# Designing a minibinder against a DUF4325 domain-containing protein

The target is a DUF4325 domain-containing protein from Xanthomonadaceae.

Target sequence: MHSGEEFREDVARALLQQYEHVVFDLSGAAGYSSGFLDEAFGGLVRYYKIEELRQRIEIVAEDDPGAVETAWARIKDADKEARH

Starting binder: QKKKYKLTIVLFFFGDDDDDEEVLLRIKAIEKNDDGKEETINVTAEATPDEAFEILRILVKSEDPEDALIKIEEFLQSRSSIKFEPVSITVEQ

Computed backbone of the complex, before any changes:
Amino acid sequence: MHSGEEFREDVARALLQQYEHVVFDLSGAAGYSSGFLDEAFGGLVRYYKIEELRQRIEIVAEDDPGAVETAWARIKDADKEARH
Amino acid sequence: QKKKYKLTIVLFFFGDDDDDEEVLLRIKAIEKNDDGKEETINVTAEATPDEAFEILRILVKSEDPEDALIKIEEFLQSRSSIKFEPVSITVEQ
Repeated sequence: MHSGEEFREDVARALLQQYEHVVFDLSGAAGYSSGFLDEAFGGLVRYYKIEELRQRIEIVAEDDPGAVETAWARIKDADKEARH
Repeated sequence: QKKKYKLTIVLFFFGDDDDDEEVLLRIKAIEKNDDGKEETINVTAEATPDEAFEILRILVKSEDPEDALIKIEEFLQSRSSIKFEPVSITVEQ
């Protein structure tokens, strides 16, 4: 089973350590749960400031622009919670 | 020596219940060497989510584009999928 947490910890973090810019293309997928988006993208604020994420990642979805908004909303919410 | 510049990946819907569903994996990674020339890895494969995840793991552990392509090709040839669709892996300069 590959959860959003597993994707974040095993793939996304490694990509950000090796690449200056990462584009996550959500186009063509049947759909993404909010739980996956929370874990995969929201969880990145534990390791990167949101300002750095805006410079270093791009999220695109030609067929589901709502998924892009959801992913960034999850990042913003996670950033607010991490400021505790 | 090589600088990894940009990667584009197509994300997959992850879940054990979808292990036999194929997705189209597209990866374009761009690196610049010390001379400023760009080297590009292009991987296009029809793969299950588990297979796509493993290809991404190979890419991120690789030290250079040639090593990544060799290991990805070995993985794709070793998989037990009943699909026999050709895959294309190219290096652009």

All structures here are computer models, and effects on binding are predicted from those modelled interfaces rather than measured.

## Step 1: Y5F + F12Y + A29D

Let's talk about Y5F + F12Y + A29D, which is predicted to hurt binding. In the starting binder, Y5 on the first strand makes backbone hydrogen bonds with target E20 and H21, F12 grazes target Y32, and A29 rests against target Y19. The variant cannot be placed reliably. A charged aspartate beside that aromatic ring is one possible cost.

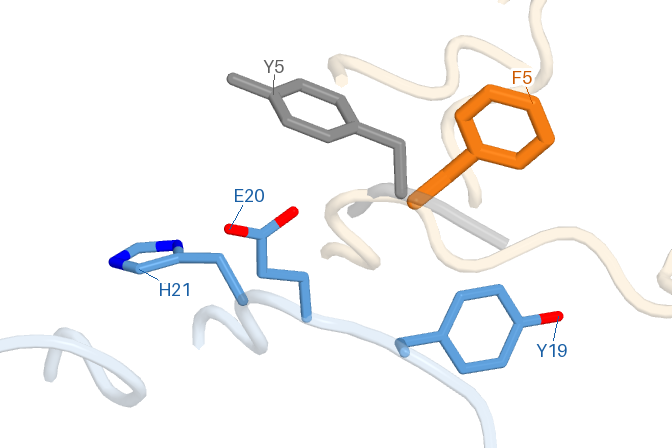
Y5F near target Y19, E20 and H21, with the old side chain gray, the new one orange and target residues blue. Here and below, any dashes link polar atoms that lie close in one sampled model; a bond that most other predictions lack is treated as absent in the text.

## Step 2: Y5N + K6S + F13E

Swapping in Y5N + K6S + F13E should leave predicted binding about the same, so the starting design stays. Binder N5 loses the ring's packing on target H21 but keeps the backbone hydrogen bonds, which need no particular side chain. Binder S6 still touches target H21, and loop residue 13, previously without a steady partner, only brushes target A29 through Y32.

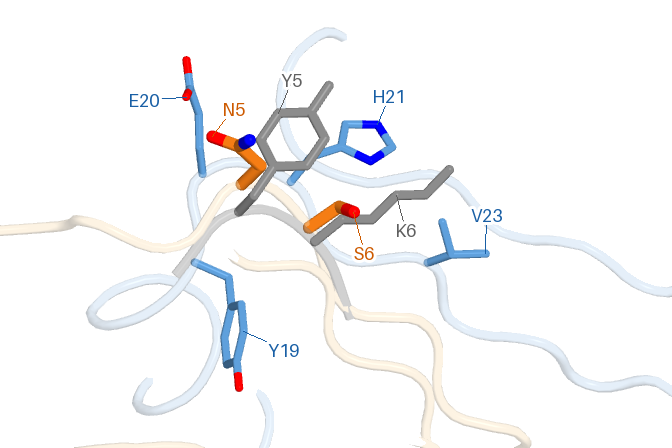
Y5N + K6S beside target Y19, E20, H21 and V23.

## Step 3: Y5L + I9A + D50N

Relative to the best design so far, Y5L + I9A + D50N makes the predicted interaction weaker, with no dependable binding position. Binder I9 had packed on target F24 while pairing its backbone with target V23 and D25, and alanine offers much less hydrophobic surface. The edits also remove the ring at binder position 5 and the charge of D50, which hydrogen-bonded to target H2.

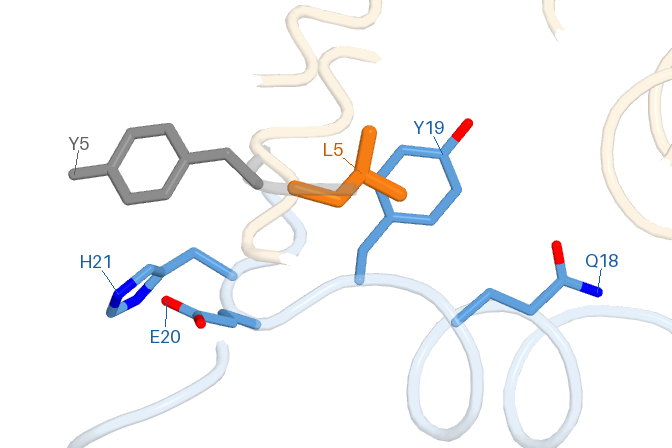
Y5L, laid onto the earlier design's pose, near target Q18, Y19, E20 and H21.

## Step 4: Y5I + I9L + L56Q

The predicted outcome of Y5I + I9L + L56Q is a less stable complex, whose arrangement is uncertain. Leucine at binder position 9 remains hydrophobic but lacks the beta branching that suits a strand. On the binder's helix, glutamine brings a polar amide where L56 covered target V11. Either could matter, as could losing the Y5 ring.

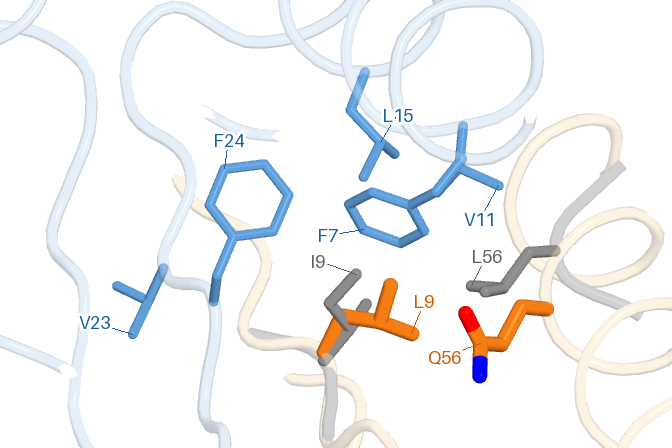
I9L + L56Q with target F7, V11, L15, V23 and F24.

## Step 5: L7V + L59W

L7V + L59W is a probable large impairment to binding. Binder L7 had packed on target L15 and Y19, with backbone bonds to target H21 and V23, while helix residue L59 only skimmed target Y19. No trustworthy complex emerges. Bulky tryptophan may crowd this corner, but the two edits cannot be judged separately.

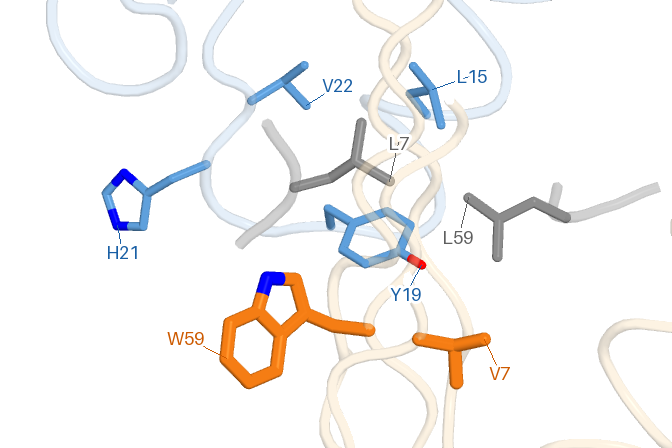
L7V + L59W, laid onto the earlier design's pose, near target L15, Y19, H21 and V22.

## Step 6: V10I + F53M + L59A

Consider V10I + F53M + L59A, which is predicted to leave binding about unchanged and is not kept. Binder F53 spanned target H2, E6, F7, D10 and V11, whereas methionine reaches only E6 and F7. Binder I10 loosens from target D25, A59 has no steady partner, and the I9 packing and D50 hydrogen bond disappear. New packing of binder R57 on target D10 and binder V60 on target V11 may compensate.

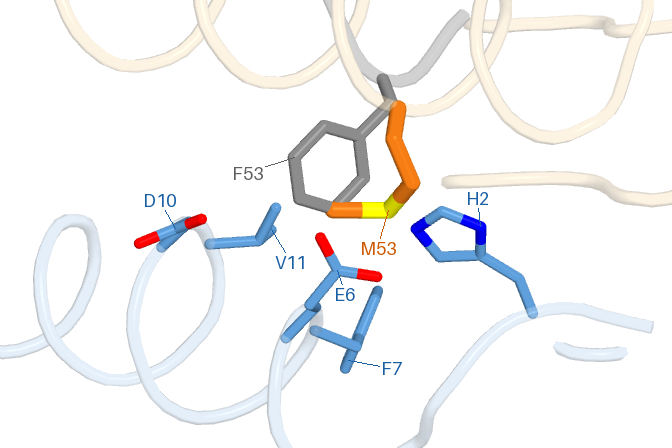
F53M against target H2, E6, F7, D10 and V11.

## Step 7: K4R + F13Y

Swapping in K4R + F13Y should give an equally good binder in the predictions, so nothing is carried forward. At binder position 4, arginine trades a hydrogen bond to target Q18 for one to target Y19. Binder Y13 gains a hydrogen bond to the backbone of target H2 and packs on target Y32 and F36. Why these extra contacts bring no benefit is unclear.

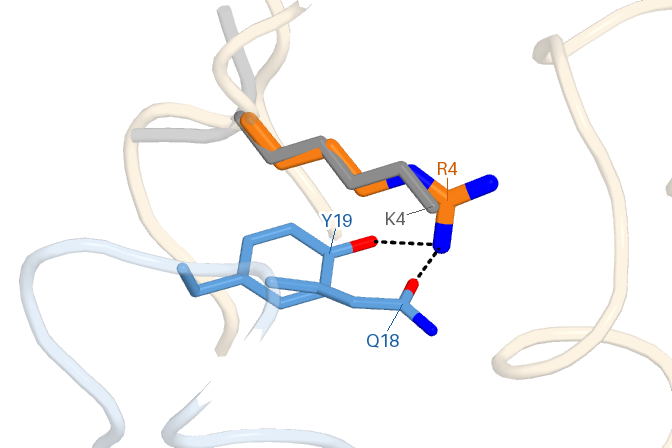
K4R beside target Q18 and Y19.

## Step 8: Y5W + V60Q

Against the best design so far, Y5W + V60Q weakens the predicted interaction and leaves the docking in doubt. Binder V60 had nestled against target A14 and L15, with its backbone bonded to target Q18. Longer, polar glutamine plausibly fits that nonpolar patch poorly, although the bigger ring at binder position 5, beside target H21, may also contribute.

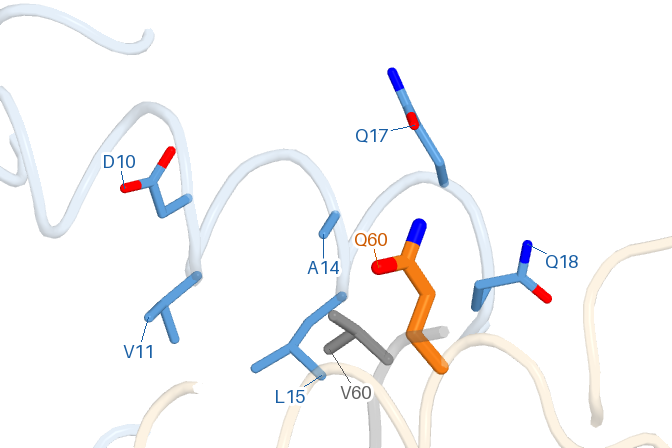
V60Q near target D10, V11, A14, L15, Q17 and Q18.

## Step 9: V10E + F13Y + L59H

The computed outcome of V10E + F13Y + L59H is a much less stable complex, with no convincing orientation. Binder V10 had packed on target D25, so glutamate would bring like charges together. Histidine also makes binder position 59 more polar. F13Y was tolerated in step 7, which points suspicion toward the other two edits.

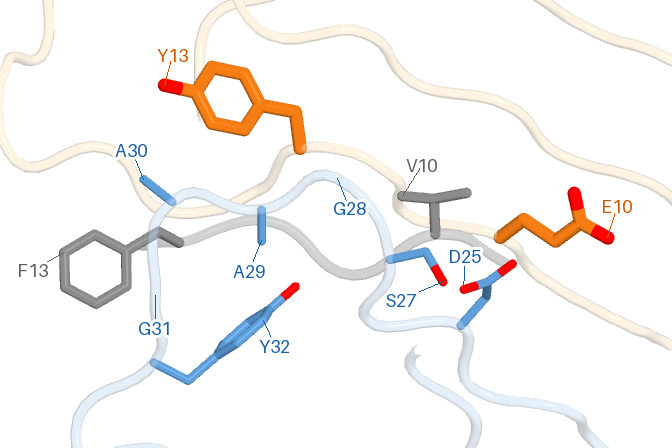
F13Y + V10E, laid onto the earlier design's pose, near target D25 and S27 through Y32.

## Step 10: L56V + L59Q

L56V + L59Q is a probable severe impairment, and the model finds no settled fit. Valine shortens the binder side chain that covered target V11, and it suits a helix less well than leucine. Binder L59 had little contact to lose, so any harm from glutamine might come through the binder's own packing.

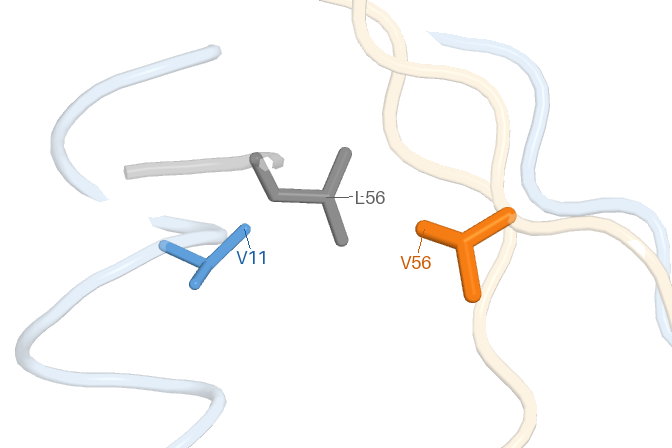
L56V, laid onto the earlier design's pose, beside target V11.

## Step 11: I9R + E31A

Now take I9R + E31A, which is predicted to hurt binding badly and yields no credible placement. Binder E31, on the second strand, only grazed target Y19. The likelier cause is arginine at binder position 9, which puts a long, charged group where isoleucine met the hydrophobic ring of target F24.

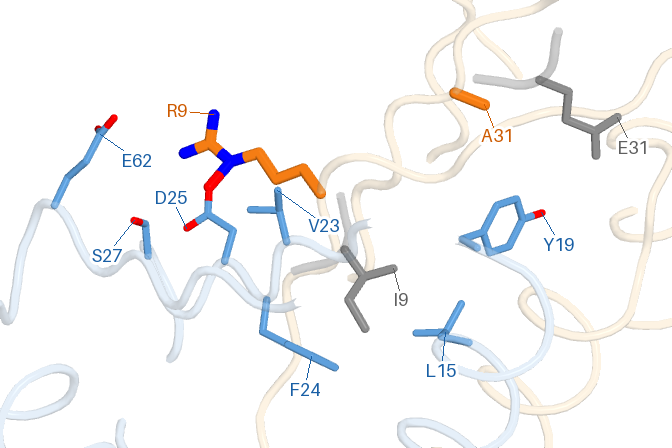
I9R + E31A with target L15, Y19, V23, F24, D25, S27 and E62.

## Step 12: K6S + F53M + L59F

Swapping in K6S + F53M + L59F gives a stronger predicted binder, and it becomes the best design so far. Binder M53 keeps the packing on target H2, E6, F7 and V11 but releases D10. Binder S6 leaves target H21 and brushes V23, while F59, like the leucine, hardly reaches target Y19. Binder E31 gains a hydrogen bond to that tyrosine.

K6S and F53M each appeared earlier in neutral combinations. That makes F59 a candidate for the gain, but nothing isolates it, and its contacts offer little explanation.

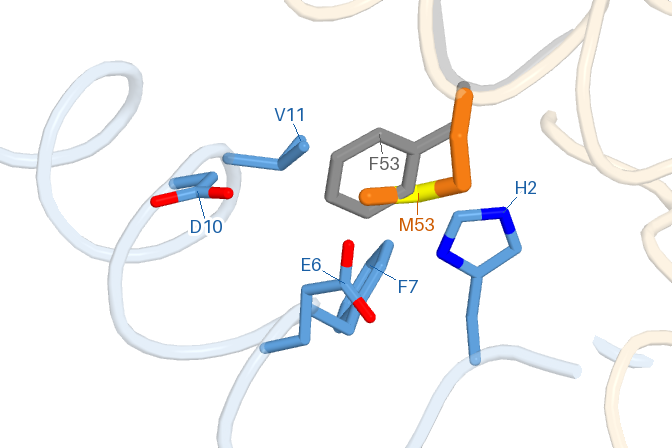
F53M among target H2, E6, F7, D10 and V11.

## Step 13: F14R + A29Y

Relative to the new best design, F14R + A29Y makes the predicted interaction weaker. Binder F14, in the loop after the first strand, packed on target H2 and F36, whereas arginine merely skims target A30. Binder Y29 still packs on target Y19, but binder E31 loses its hydrogen bond there. These losses seem to outweigh renewed packing of binder V10 on target D25.

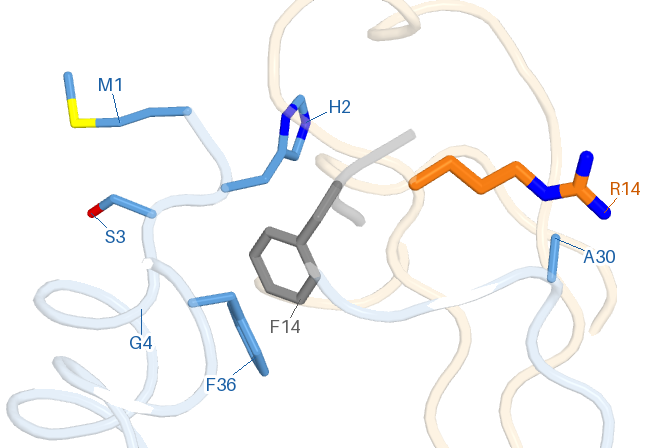
F14R near target M1, H2, S3, G4, A30 and F36.

## Step 14: T8V + E31V + D50Q

The predicted outcome of T8V + E31V + D50Q is essentially unchanged stability, and the edits are set aside. Binder V8 adds packing on target V23 to the existing contact with D25, and binder K4 gains packing on target E20. Meanwhile, binder positions 31 and 50 lose their hydrogen bonds to target Y19 and H2, and binder A29 and M53 slip off those same residues. Neither bond appears essential.

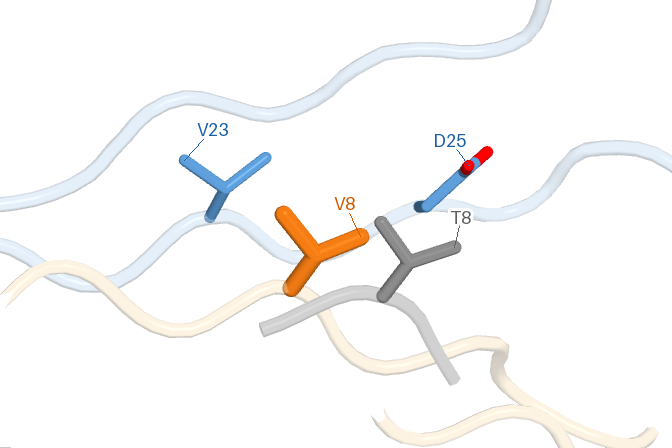
T8V beside target V23 and D25.

## Step 15: F12Y + V60N

F12Y + V60N is a probable impairment. Binder F12 now packs on target G28 and A29, but tyrosine retains only G28. Binder N60 keeps the backbone bond to target Q18 and the contact with A14, yet loses L15. As in step 8, a polar amide may be a poor partner for that leucine, though both edits here shed packing.

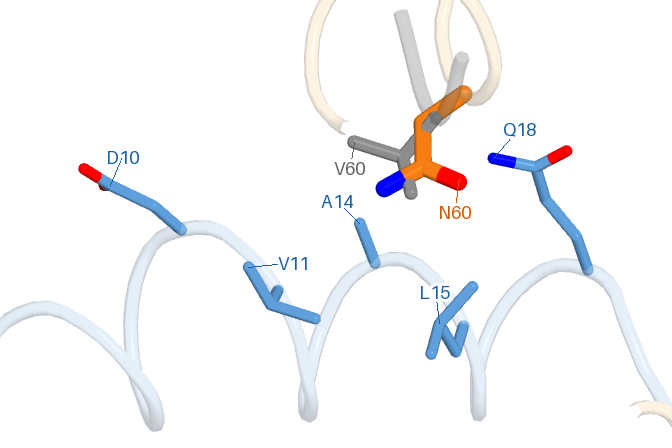
V60N near target D10, V11, A14, L15 and Q18.

## Step 16: F14R + E31D + F59E

Let's look at F14R + E31D + F59E, which is predicted to hurt binding greatly, leaving no reliable model of the complex. The binder again loses the ring that met target H2 and F36, and shorter D31 may no longer reach target Y19. The drop exceeds that of step 13, perhaps because a charge also replaces hydrophobic F59 on the binder's helix.

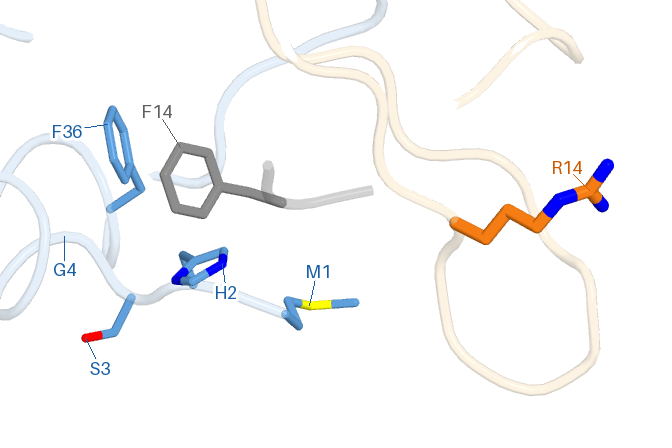
F14R, laid onto the earlier design's pose, near target M1, H2, S3, G4 and F36.

## Step 17: K3E + L11V + F14W

Swapping in K3E + L11V + F14W should leave predicted affinity about level, and the edits are not kept. Binder position 3 loses only a faint contact with target E20. Binder W14 leaves target H2 and F36 and just grazes G31. Valine at binder position 11 keeps the packing on target F7 and adds backbone bonds with target D25 and Y32, which may offset that loss.

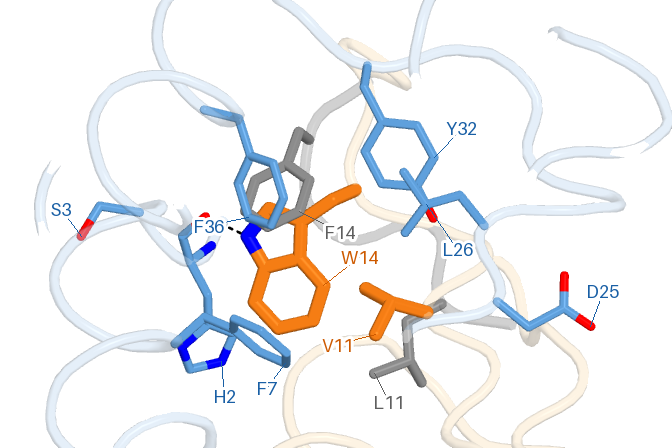
L11V + F14W with target H2, S3, F7, D25, L26, Y32 and F36.

## Step 18: L7V + V60A

Compared with the best design so far, L7V + V60A makes the predicted interaction much stronger, and both edits are carried forward. In the preceding design, binder L7 only brushes target V23 and F24. Valine packs on target L15, Y19 and V22 and restores backbone pairing with H21 and V23. Binder A60 trades target A14 for V11 while keeping L15 and the backbone bond to Q18. Binder F59 now reaches target L15, and binder F12 gains a backbone bond to target Y32.

Smaller side chains may let strand and helix settle together around target L15. L7V also belonged to the much weaker variant in step 5, so any benefit seems to depend on its neighbours.

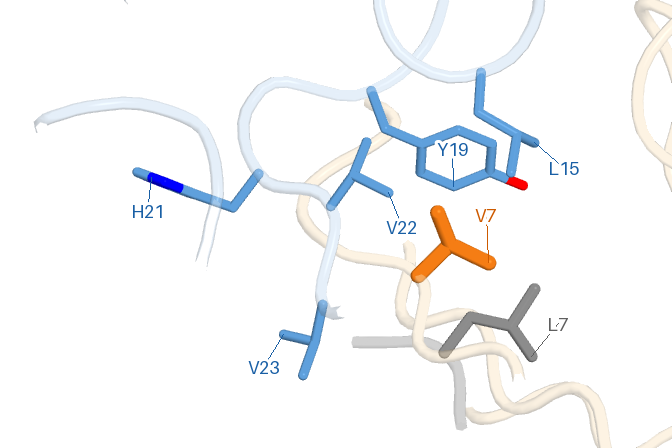
L7V against target L15, Y19, H21, V22 and V23.

## Step 19: Y5N + I30T

The computed outcome of Y5N + I30T is a less stable complex, so the step 18 design stands. Binder N5 again keeps its backbone bonds but loses packing on target H21, while binder position 30 hardly touches target Y19 before or after. Binder K3 comes near the like-charged target R56, although binder K4 gains a backbone bond with target Q18 and binder V10 packs on target D25. Since Y5N was tolerated in step 2, I30T may be responsible, perhaps by loosening the binder's own fold.

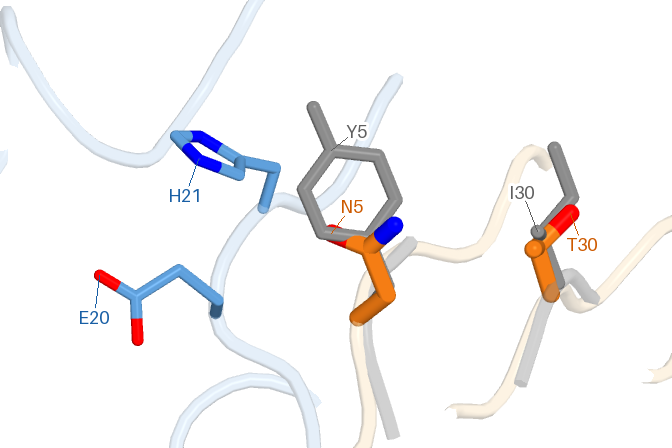
Y5N + I30T with target E20 and H21.

## What the target wants from a binder

The best design overall comes from step 18. It carries K6S + L7V + F53M + L59F + V60A, has a confidently modelled interface, and is predicted to bind far better than the start.

Final binder: QKKKYSVTIVLFFFGDDDDDEEVLLRIKAIEKNDDGKEETINVTAEATPDEAMEILRIFAKSEDPEDALIKIEEFLQSRSSIKFEPVSITVEQ

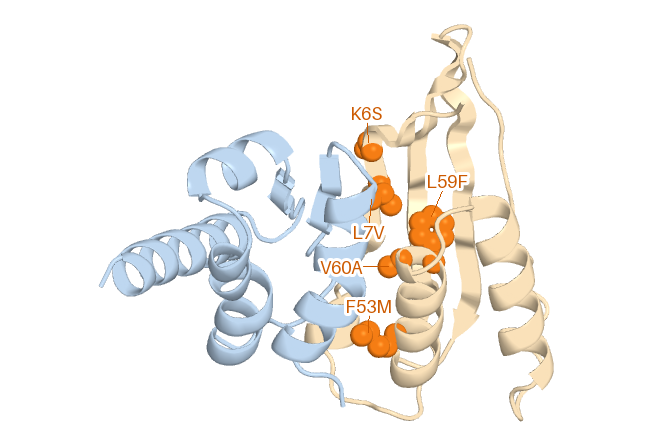
The final complex, with the target pale blue, the binder pale orange and side chains that differ from the start as orange spheres.

The predictions favor a binder strand that pairs its backbone along target E20 through D25, using binder positions 4, 5, 7, 9 and 11. Compact hydrophobic side chains suit its centre: binder V7 meets target L15, Y19 and V22, and binder I9 meets target F7, L15 and F24. Every combination replacing I9 fares worse. In the following loop, binder L11 and F14 cover target F7 and F36, and binder F12 lies on target G28 and A29. Valine at 11 and tryptophan at 14 are tolerated together.

On the binder's helix, the predictions favor nonpolar M53, L56, F59 and a small A60 over target V11 and L15. Charges sit at the rim, where binder R57 forms salt bridges with target E6 and D10, and binder K3 with target E20.

The predictions disfavor arginine at binder positions 9 and 14, an acid at 10 facing target D25, and polar side chains at 56, 59 and 60. Combinations with tyrosine at 12, valine at 56 or tryptophan at 59 also fare poorly. Because every edit comes with others, these preferences are inferences from combinations.